# Shaping a nanobody against a MarR family regulator

The target was a MarR family DNA-binding transcriptional regulator from Raineyella: MIEQQSRPIGYWAKHLDTLINRAFEQALQDDDVTRRQWQVLSTLSWGGRSAESLHETLDAFRCDEGDSLDAAIKALEQRGWLVARDGILALTTAGETACEDLRQDVDKVRADMSRGISPEDFRIAVDTLQAMCDNLSPAHKD

The starting binder was a nanobody of 114 residues: QVQLVETGGGLVQPGGSLRLSCTASGFIFDLYPMTWYRQAPGKQRELVAVIDDFVGITNYTDSVRGRFTISRDNTKNMVYLQMNSLKPEDTAVYYCNVYGSESWGQGTQVTVSS

Folding the sequences together gives this model.
């Protein structure tokens, strides 16, 4: 039964954010992988990185998660999905396989979320939300 | 259907800079990782850089790290590759792609020679 009640835009913004986060967490949880672990896997799937370089890349995004980056790296090493060699972190063959499987699950979330939505409608929705955020930002206060 | 159009290539001396652009259409751009690949004569196409859709995480092949910067502008459906400190080894046709797609554009030629 589809709910017919009108809800304010703030409800939908918060509800969508909650649903997006839940959908991605569920996709990763089926393989017992945290969001932070996924960030490490996906980054290293495109090439090995020193631990320092990985921190420089990923620490900018930690304000929205629970795991530390170091804890995620250790967990992935313990699973045999990454190794450190000569100061470079890289995925093992098992890690590459796991990353590819997880990426298929992540891609399904993207497909489900966008089903029936045209690129034009998606662009309009995002631009509108961004414009509202800009209008309410501290730089626009008078 | 996915369409990708690369521009910005050219002839440049070693140490020079170029900025490549890619216009993408036929899919919801915001939701997918975007990549740059390159192909030198007689070689296989190789990954150069990637930028994800989720939080904007980037990665690069080792030979370009620190010299190239990938970026995207979701409002324009564009992905960019800023190439600095260019070397003769960077000579190739450069292609953008959307992750998982078999669709390719014509690419843009970058030639680095004295």
């Amino acid at each position: 039964m589809i709910e017919q009640q009108s809800r304010p835009i703030g409800y939908w913004a918060k509800h969508l954010d909650t649903l997006i986060n839940r959908a991605f967490e569920q996709a990763l949880q089926d393989d017992d992988v945290t969001r932070r672990q996924w960030q490490v896997l996906s980054t290293l799937s495109w090439g090995g990185r020193s631990a320092e370089s990985l921190h420089e890349t990923l620490d900018a995004f930690r304000c929205d998660e629970g795991d530390s980056l170091d804890a995620a790296i250790k967990a992935l090493e313990q699973r045999g999905w990454l190794v450190a060699r000569d100061g470079i972190l890289a995925l093992t063959t098992a890690g590459e396989t796991a990353c590819e499987d997880l990426r298929q699950d992540v891609d399904k979330v993207r497909a489900d979320m966008s089903r029936g939505i045209s690129p034009e409608d998606f662009r309009i929705a995002v631009d509108t939300l961004q414009a509202m955020c800009d209008n309410l930002s501290p730089a626009h206060k008078d | 259907q996915v369409q990708l159009v690369e521009t910005g290539g050219g002839l440049v001396q070693p140490g020079g800079s170029l900025r490549l652009s890619c216009t993408a259409s036929g899919f919801i751009f915001d939701l997918y990782p975007m990549t740059w690949y390159r192909q030198a004569p007689g070689k296989q196409r190789e990954l150069v850089a990637v930028i994800d859709d989720f939080v904007g995480i980037t990665n690069y092949t080792d030979s370009v790290r620190g010299r190239f910067t990938i970026s995207r502008d979701n409002t324009k459906n564009m992905v960019y590759l800023q190439m600095n400190s260019l070397k003769p080894e960077d000579t190739a046709v450069y292609y953008c792609n959307v992750y998982g797609s078999e669709s390719w554009g014509q690419g843009t030629q970058v030639t680095v020679s004295s």

The site was largely helical. The binder's CDR1 loop lay against target Met113, Pro119 and Phe122, while CDR2 reached target Phe24, Gln39, Trp46 and Phe61. Target arginines 35, 49, 103, 110 and 123 brought positive charge to the interface.

Residues are numbered sequentially along each chain, not by an antibody scheme. All structures and binding effects here are model predictions, and experiments might show otherwise. Each trial swapped binder residues in the parent, the best design up to that point.

## Trial 1

The predicted effect of L31A, V50I, D53E and N59D on binding, judged against the parent, was a large reduction. The variant could not be placed reliably. In the parent, binder Leu31 had rested on target Met113 and Phe122, Val50 on target Trp46, Asp53 had paired with target Arg110, and Asn59 had hydrogen-bonded to the target backbone. No single swap could be blamed.

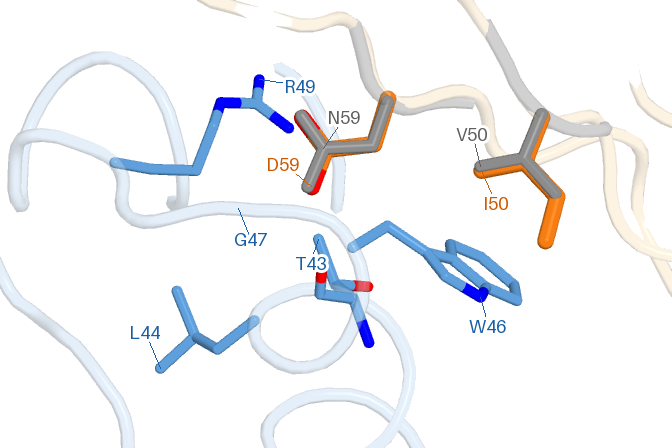
N59D and V50I laid onto the parent's pose near target Thr43, Trp46 and Arg49, with old side chains gray, new ones orange and target residues blue. Here and below, any dashes link polar atoms that lie close in one sampled model; the text goes by what most predictions agree on, which may be fewer bonds.

## Trial 2

The computed outcome of P33V and V55F was a gain in binding. Binder Val55 had leaned on target Phe61, whereas Phe55 lay among target Phe24, Arg35, Trp38, Val106 and Arg110, its backbone hydrogen-bonding to target Gln39. Binder Asp52 replaced Asp53 as the partner of target Arg110. Position 33 stayed peripheral, so better filling of a partly aromatic pocket was a plausible, though untested, cause. This variant became the parent.

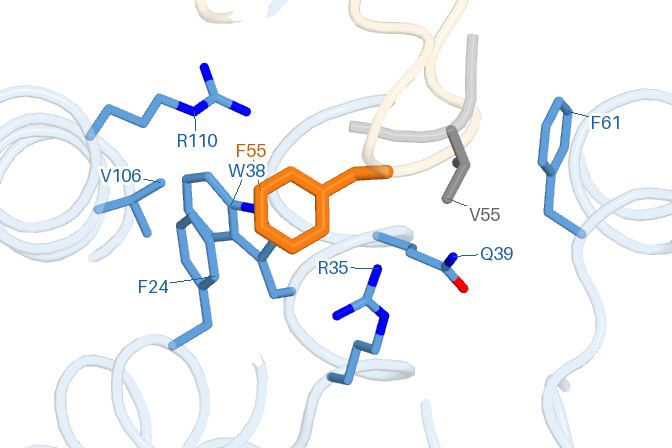
V55F with target Phe24, Arg35, Trp38 and Arg110.

## Trial 3

Introduced into the parent, F27W, D52T, G56Y and I57S severely impaired predicted binding. No dependable complex emerged. Binder Thr52 lacked the charge that had paired Asp52 with target Arg110, and Ser57 offered less surface than Ile57 had laid against target Ser42 and Thr43. The other swaps added bulk at marginal contacts. Any of these might have contributed.

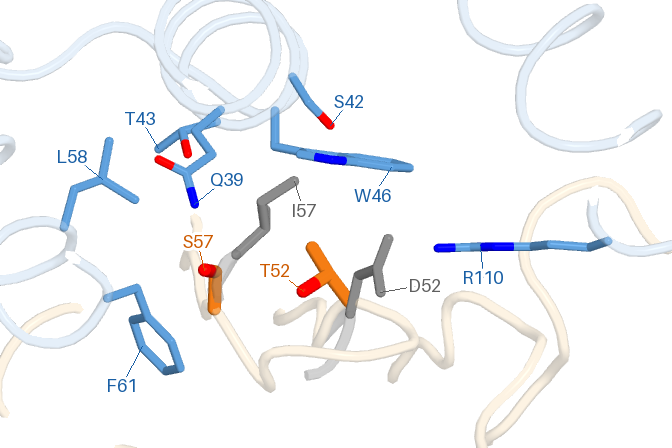
I57S and D52T laid onto the parent's pose near target Ser42, Thr43 and Arg110.

## Trial 4

Consider D30L and D52Y, which hurt modelled binding badly. The binding arrangement became uncertain. Binder Asp30 and Asp52 had formed salt bridges with target Arg123 and Arg110, respectively, and neutral replacements could form neither. Lost charge pairing or added bulk may have been responsible.

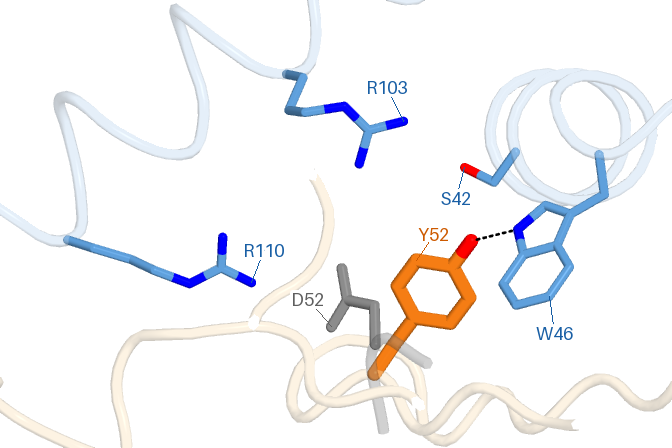
D52Y with target Ser42, Trp46 and Arg110.

## Trial 5

The effect of F54R and Y99R on computed binding was a reduction. Binder Arg54 still met target Phe24 but lost the backbone hydrogen bond from Phe54 to target Arg35, and binder Phe55 left target Phe24 and Trp38. In CDR3, Arg99 gave up the contact between Tyr99 and target Trp46, forming salt bridges with target Glu100 and Asp107 beside the like-charged Arg103. The new ion pairs apparently did not offset the losses.

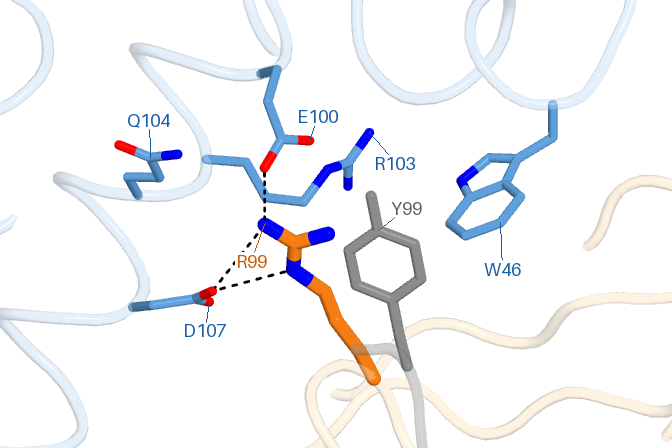
Y99R with target Trp46, Glu100, Arg103 and Asp107.

## Trial 6

The predicted outcome of D30G and Y99R was a large loss of binding. Binder Arg99 formed the same salt bridges as before, while Gly30 lost the hold of Asp30 on target Phe122 and Arg123. Binder Ile57 also left target Ser42 and Thr43. Glycine may have loosened CDR1, but neither swap was tested alone.

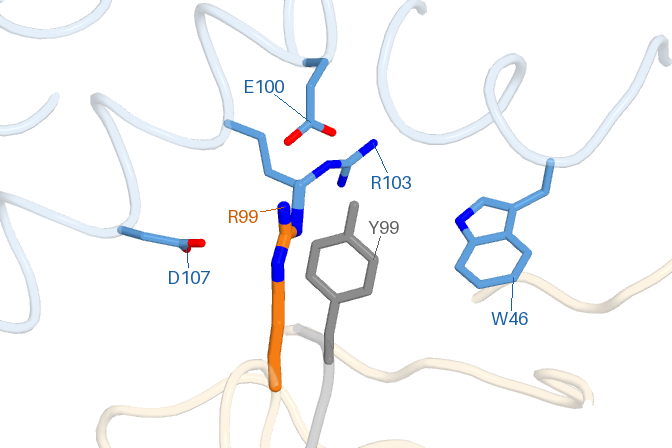
Y99R beside target Glu100, Arg103 and Asp107.

## Trial 7

Placed in the parent, I28S and G56I sharply weakened expected binding. Binder Ile28 had covered target Ile117, Ser118, Pro119 and Phe122, of which Ser28 kept only Phe122. Position 56 remained marginal, with Ile56 just grazing target Gln39. A small polar side chain probably suited the mostly nonpolar patch poorly, although replacing glycine could also have strained CDR2.

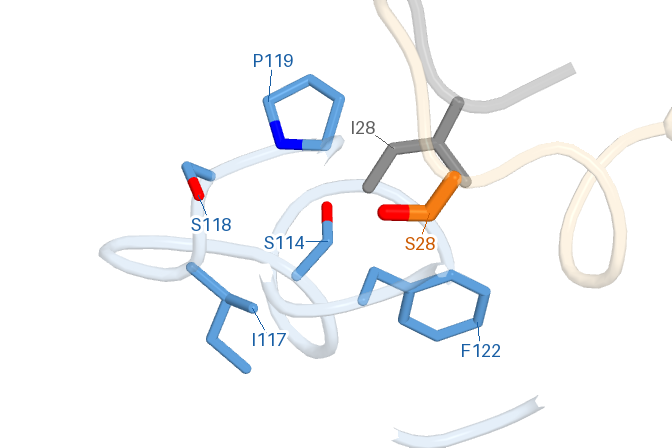
I28S with target Ile117, Pro119 and Phe122.

## Trial 8

Take D30L and F54Q, which greatly harmed predicted binding. Binder Leu30 rested on target Phe122 and Val126 but gave up the salt bridge to target Arg123. Binder Gln54 only brushed target Phe24 and lost the backbone bond to target Arg35, while neighboring Phe55 lost its bond to target Gln39. This suggested that the ring of Phe54 helped seat the loop.

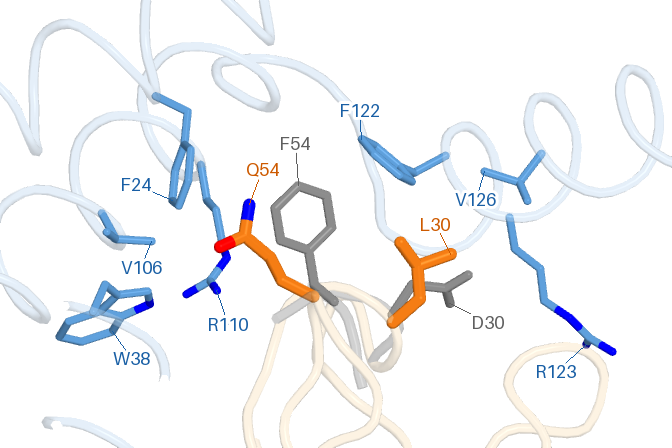
F54Q and D30L with target Phe24, Phe122, Arg123 and Val126.

## Trial 9

The modelled effect of D30S, F55L, N59V and Y99R on binding was an improvement. Binder Leu55 touched fewer residues than Phe55, but sat against target Trp38 and Gln39 with backbone hydrogen bonds to target Arg35 and Gln39. Binder Arg99 now retained target Trp46 and hydrogen-bonded to target Ser45. Binder Val59 traded the hydrogen bonds of Asn59 for nonpolar contact with target Thr43, and Ser30 made only light contacts.

The salt bridges from binder positions 30 and 52 both vanished, so neither was indispensable. Credit could not be divided among the swaps, and all four entered the new parent.

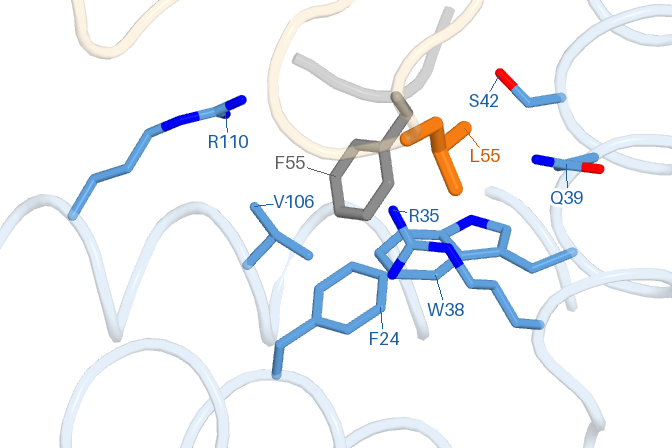
F55L with target Arg35, Trp38 and Gln39.

## Trial 10

The computed outcome of F27D, V50L, F54L and L55E was a steep loss of binding. No trustworthy placement was found. The swaps removed the binder's Phe54 ring from beside target Phe24 and put a charge where Leu55 had met target Trp38. Both changes plausibly disturbed nonpolar packing, though the other swaps could have mattered too.

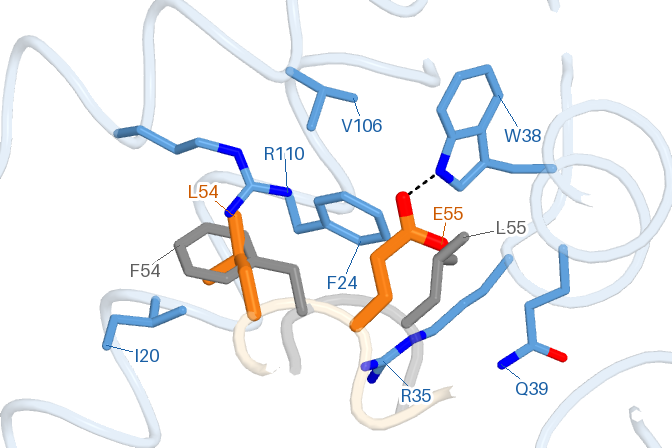
L55E and F54L with target Phe24, Arg35 and Trp38.

## Trial 11

Built into the parent, V50Y and L55I strongly impaired predicted binding. Binder Tyr50 kept contact with target Trp46 and added hydrogen bonds to target Ser42. However, Ile55 lost target Gln39, and the binder's framework residues Thr75 and Asn77 parted from target Arg123. The larger tyrosine or the early branching of isoleucine may have shifted the whole binder.

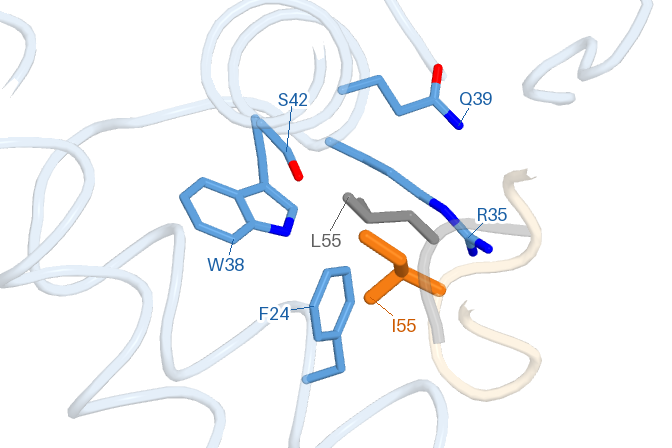
L55I with target Arg35, Trp38 and Gln39.

## Trial 12

Consider Y32E and R99Q, which left expected binding about the same. Neither tyrosine nor glutamate at binder position 32 held a consistent contact. Binder Gln99 stayed against target Trp46 and Arg103, shedding both the hydrogen bond to target Ser45 and the charge repulsion with Arg103. Those effects may have cancelled, or both may have been small. The parent was retained.

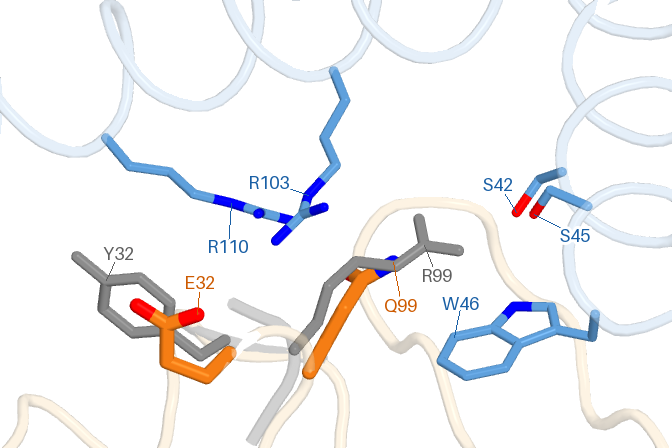
R99Q and Y32E with target Ser45, Trp46, Arg103 and Arg110.

## Trial 13

The predicted effect of S30D, L31P, D52N and L55I on binding was a large reduction. The complex could not be modelled with confidence. Binder Leu31 had lain against target Met113 and Phe122 with a backbone bond to target Arg110, and proline may have distorted that stretch. Positions 30 and 52 had made only light contacts, while Ile55 had already appeared in one unfavorable variant.

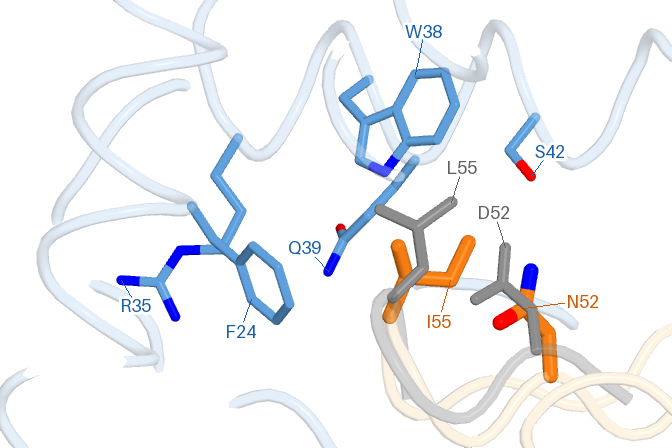
L55I and D52N with target Trp38, Gln39 and Ser42.

## Trial 14

The modelled outcome of L31I and F54H was a loss of binding. Both binder positions kept their backbone hydrogen bonds, but Ile31 no longer reached target Met113, and His54 lost target Phe24, Val106 and Arg110. Binder Asp62 also let go of target Arg49 and Ser53. Backbone bonds apparently needed the support of well-fitted nonpolar side chains.

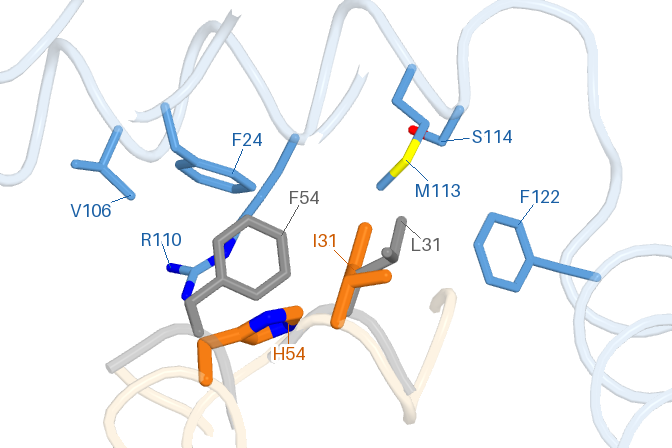
L31I and F54H with target Phe24, Arg110 and Met113.

## Trial 15

Added to the parent, I28P, S30I, L55F and V59N greatly weakened computed binding. Binder Pro28 exchanged target Pro119 for Ser114, and Ile30 settled against target Phe122 and Val126. The restored Phe55 and Asn59 recovered many earlier contacts, but binder Ile57 left target Leu58 and Phe61. The contacts did not clearly explain so large a drop.

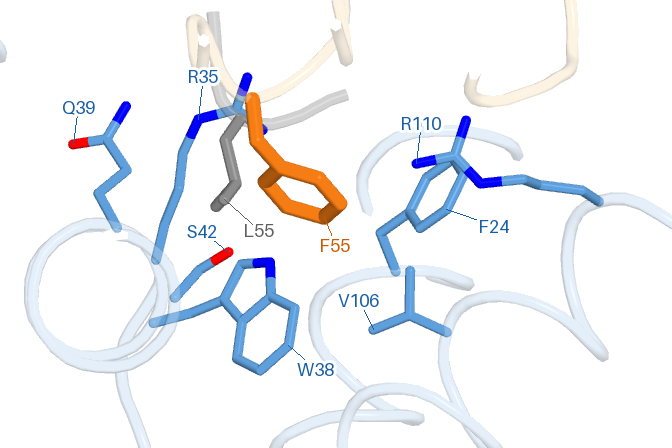
L55F with target Phe24, Arg35, Trp38 and Val106.

## Trial 16

Take I28V and V33P, which helped predicted binding. Binder Val28 touched target Pro119 and Phe122 just as Ile28 had, while the restored Pro33 grazed target Arg110 instead of Trp46. The contacts offered no explanation, though proline may have stiffened CDR1 in a useful shape. This variant became the parent.

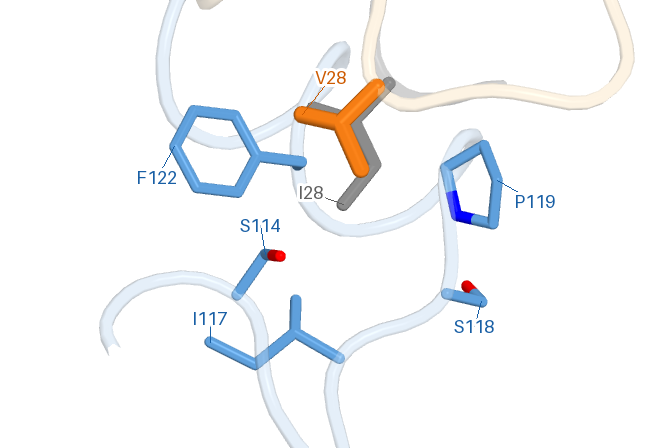
I28V with target Pro119 and Phe122.

## Trial 17

The expected effect of G26F, L55T, T58Q and R99I on binding was a large reduction. Binder Thr55 only skimmed target Trp38 and Gln39, losing the backbone bond to Gln39, and Phe54 lost its bond to target Arg35. Binder Ile99 kept target Trp46 but not Ser45 or Arg103, while Phe26 and Gln58 contributed little contact. A loosened CDR2 was one plausible cause.

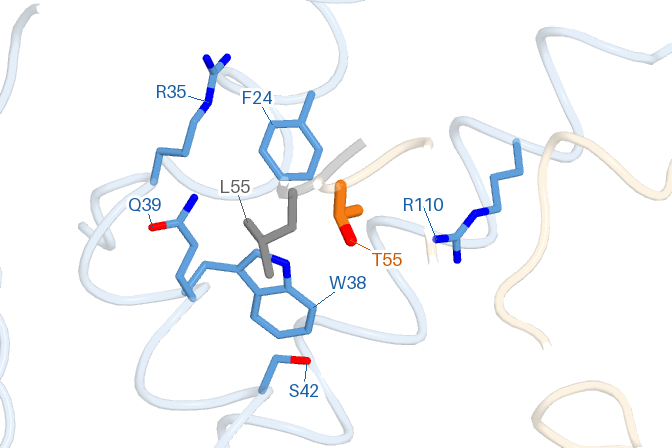
L55T with target Arg35, Trp38 and Gln39.

## What the target wants

The best design came from trial 16 and differed from the start by I28V, D30S, V55L, N59V and Y99R. It had a confidently modelled interface and far better predicted binding than the starting nanobody.

Its sequence was: QVQLVETGGGLVQPGGSLRLSCTASGFVFSLYPMTWYRQAPGKQRELVAVIDDFLGITVYTDSVRGRFTISRDNTKNMVYLQMNSLKPEDTAVYYCNVRGSESWGQGTQVTVSS

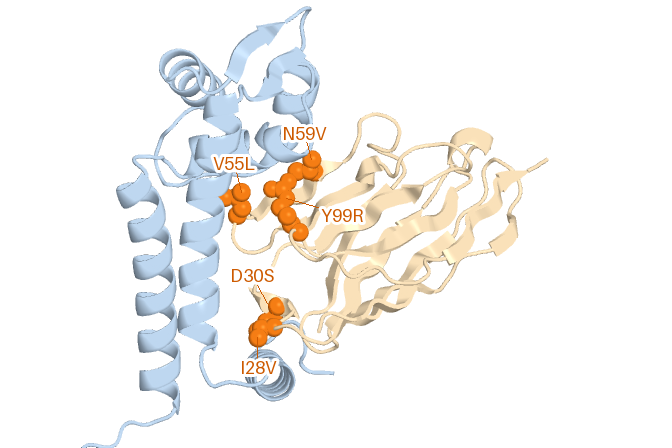
The final complex, with the target pale blue, the binder pale orange and side chains that differ from the start as orange spheres.

The predictions favored a nonpolar core supported by backbone hydrogen bonds, although swaps always came in groups, so individual preferences remain inferences. In CDR1, they favored valine or isoleucine at binder position 28 against target Pro119 and Phe122, and Leu31 against target Met113. In CDR2, they favored Phe54 beside target Phe24 and Leu55 beside target Trp38, with backbone bonds to target Arg35 and Gln39. Binder Ile57 covered target Leu58 and Phe61, Val59 met target Thr43, and Thr35, Leu47 and Val50 gathered around target Trp46.

Polar residues suited the edges. Binder Asp62 paired with target Arg49, Arg65 with target Glu56, and Thr75 and Asn77 met target Arg123. Serine was accommodated at binder position 30, and arginine or glutamine at 99.

The predictions disfavored variants that replaced binder Leu31, Phe54, Val50 or Gly56, put serine or proline at 28, or placed isoleucine, threonine or glutamate at 55. New salt bridges and hydrogen bonds did not rescue predicted binding when the core fitted less well.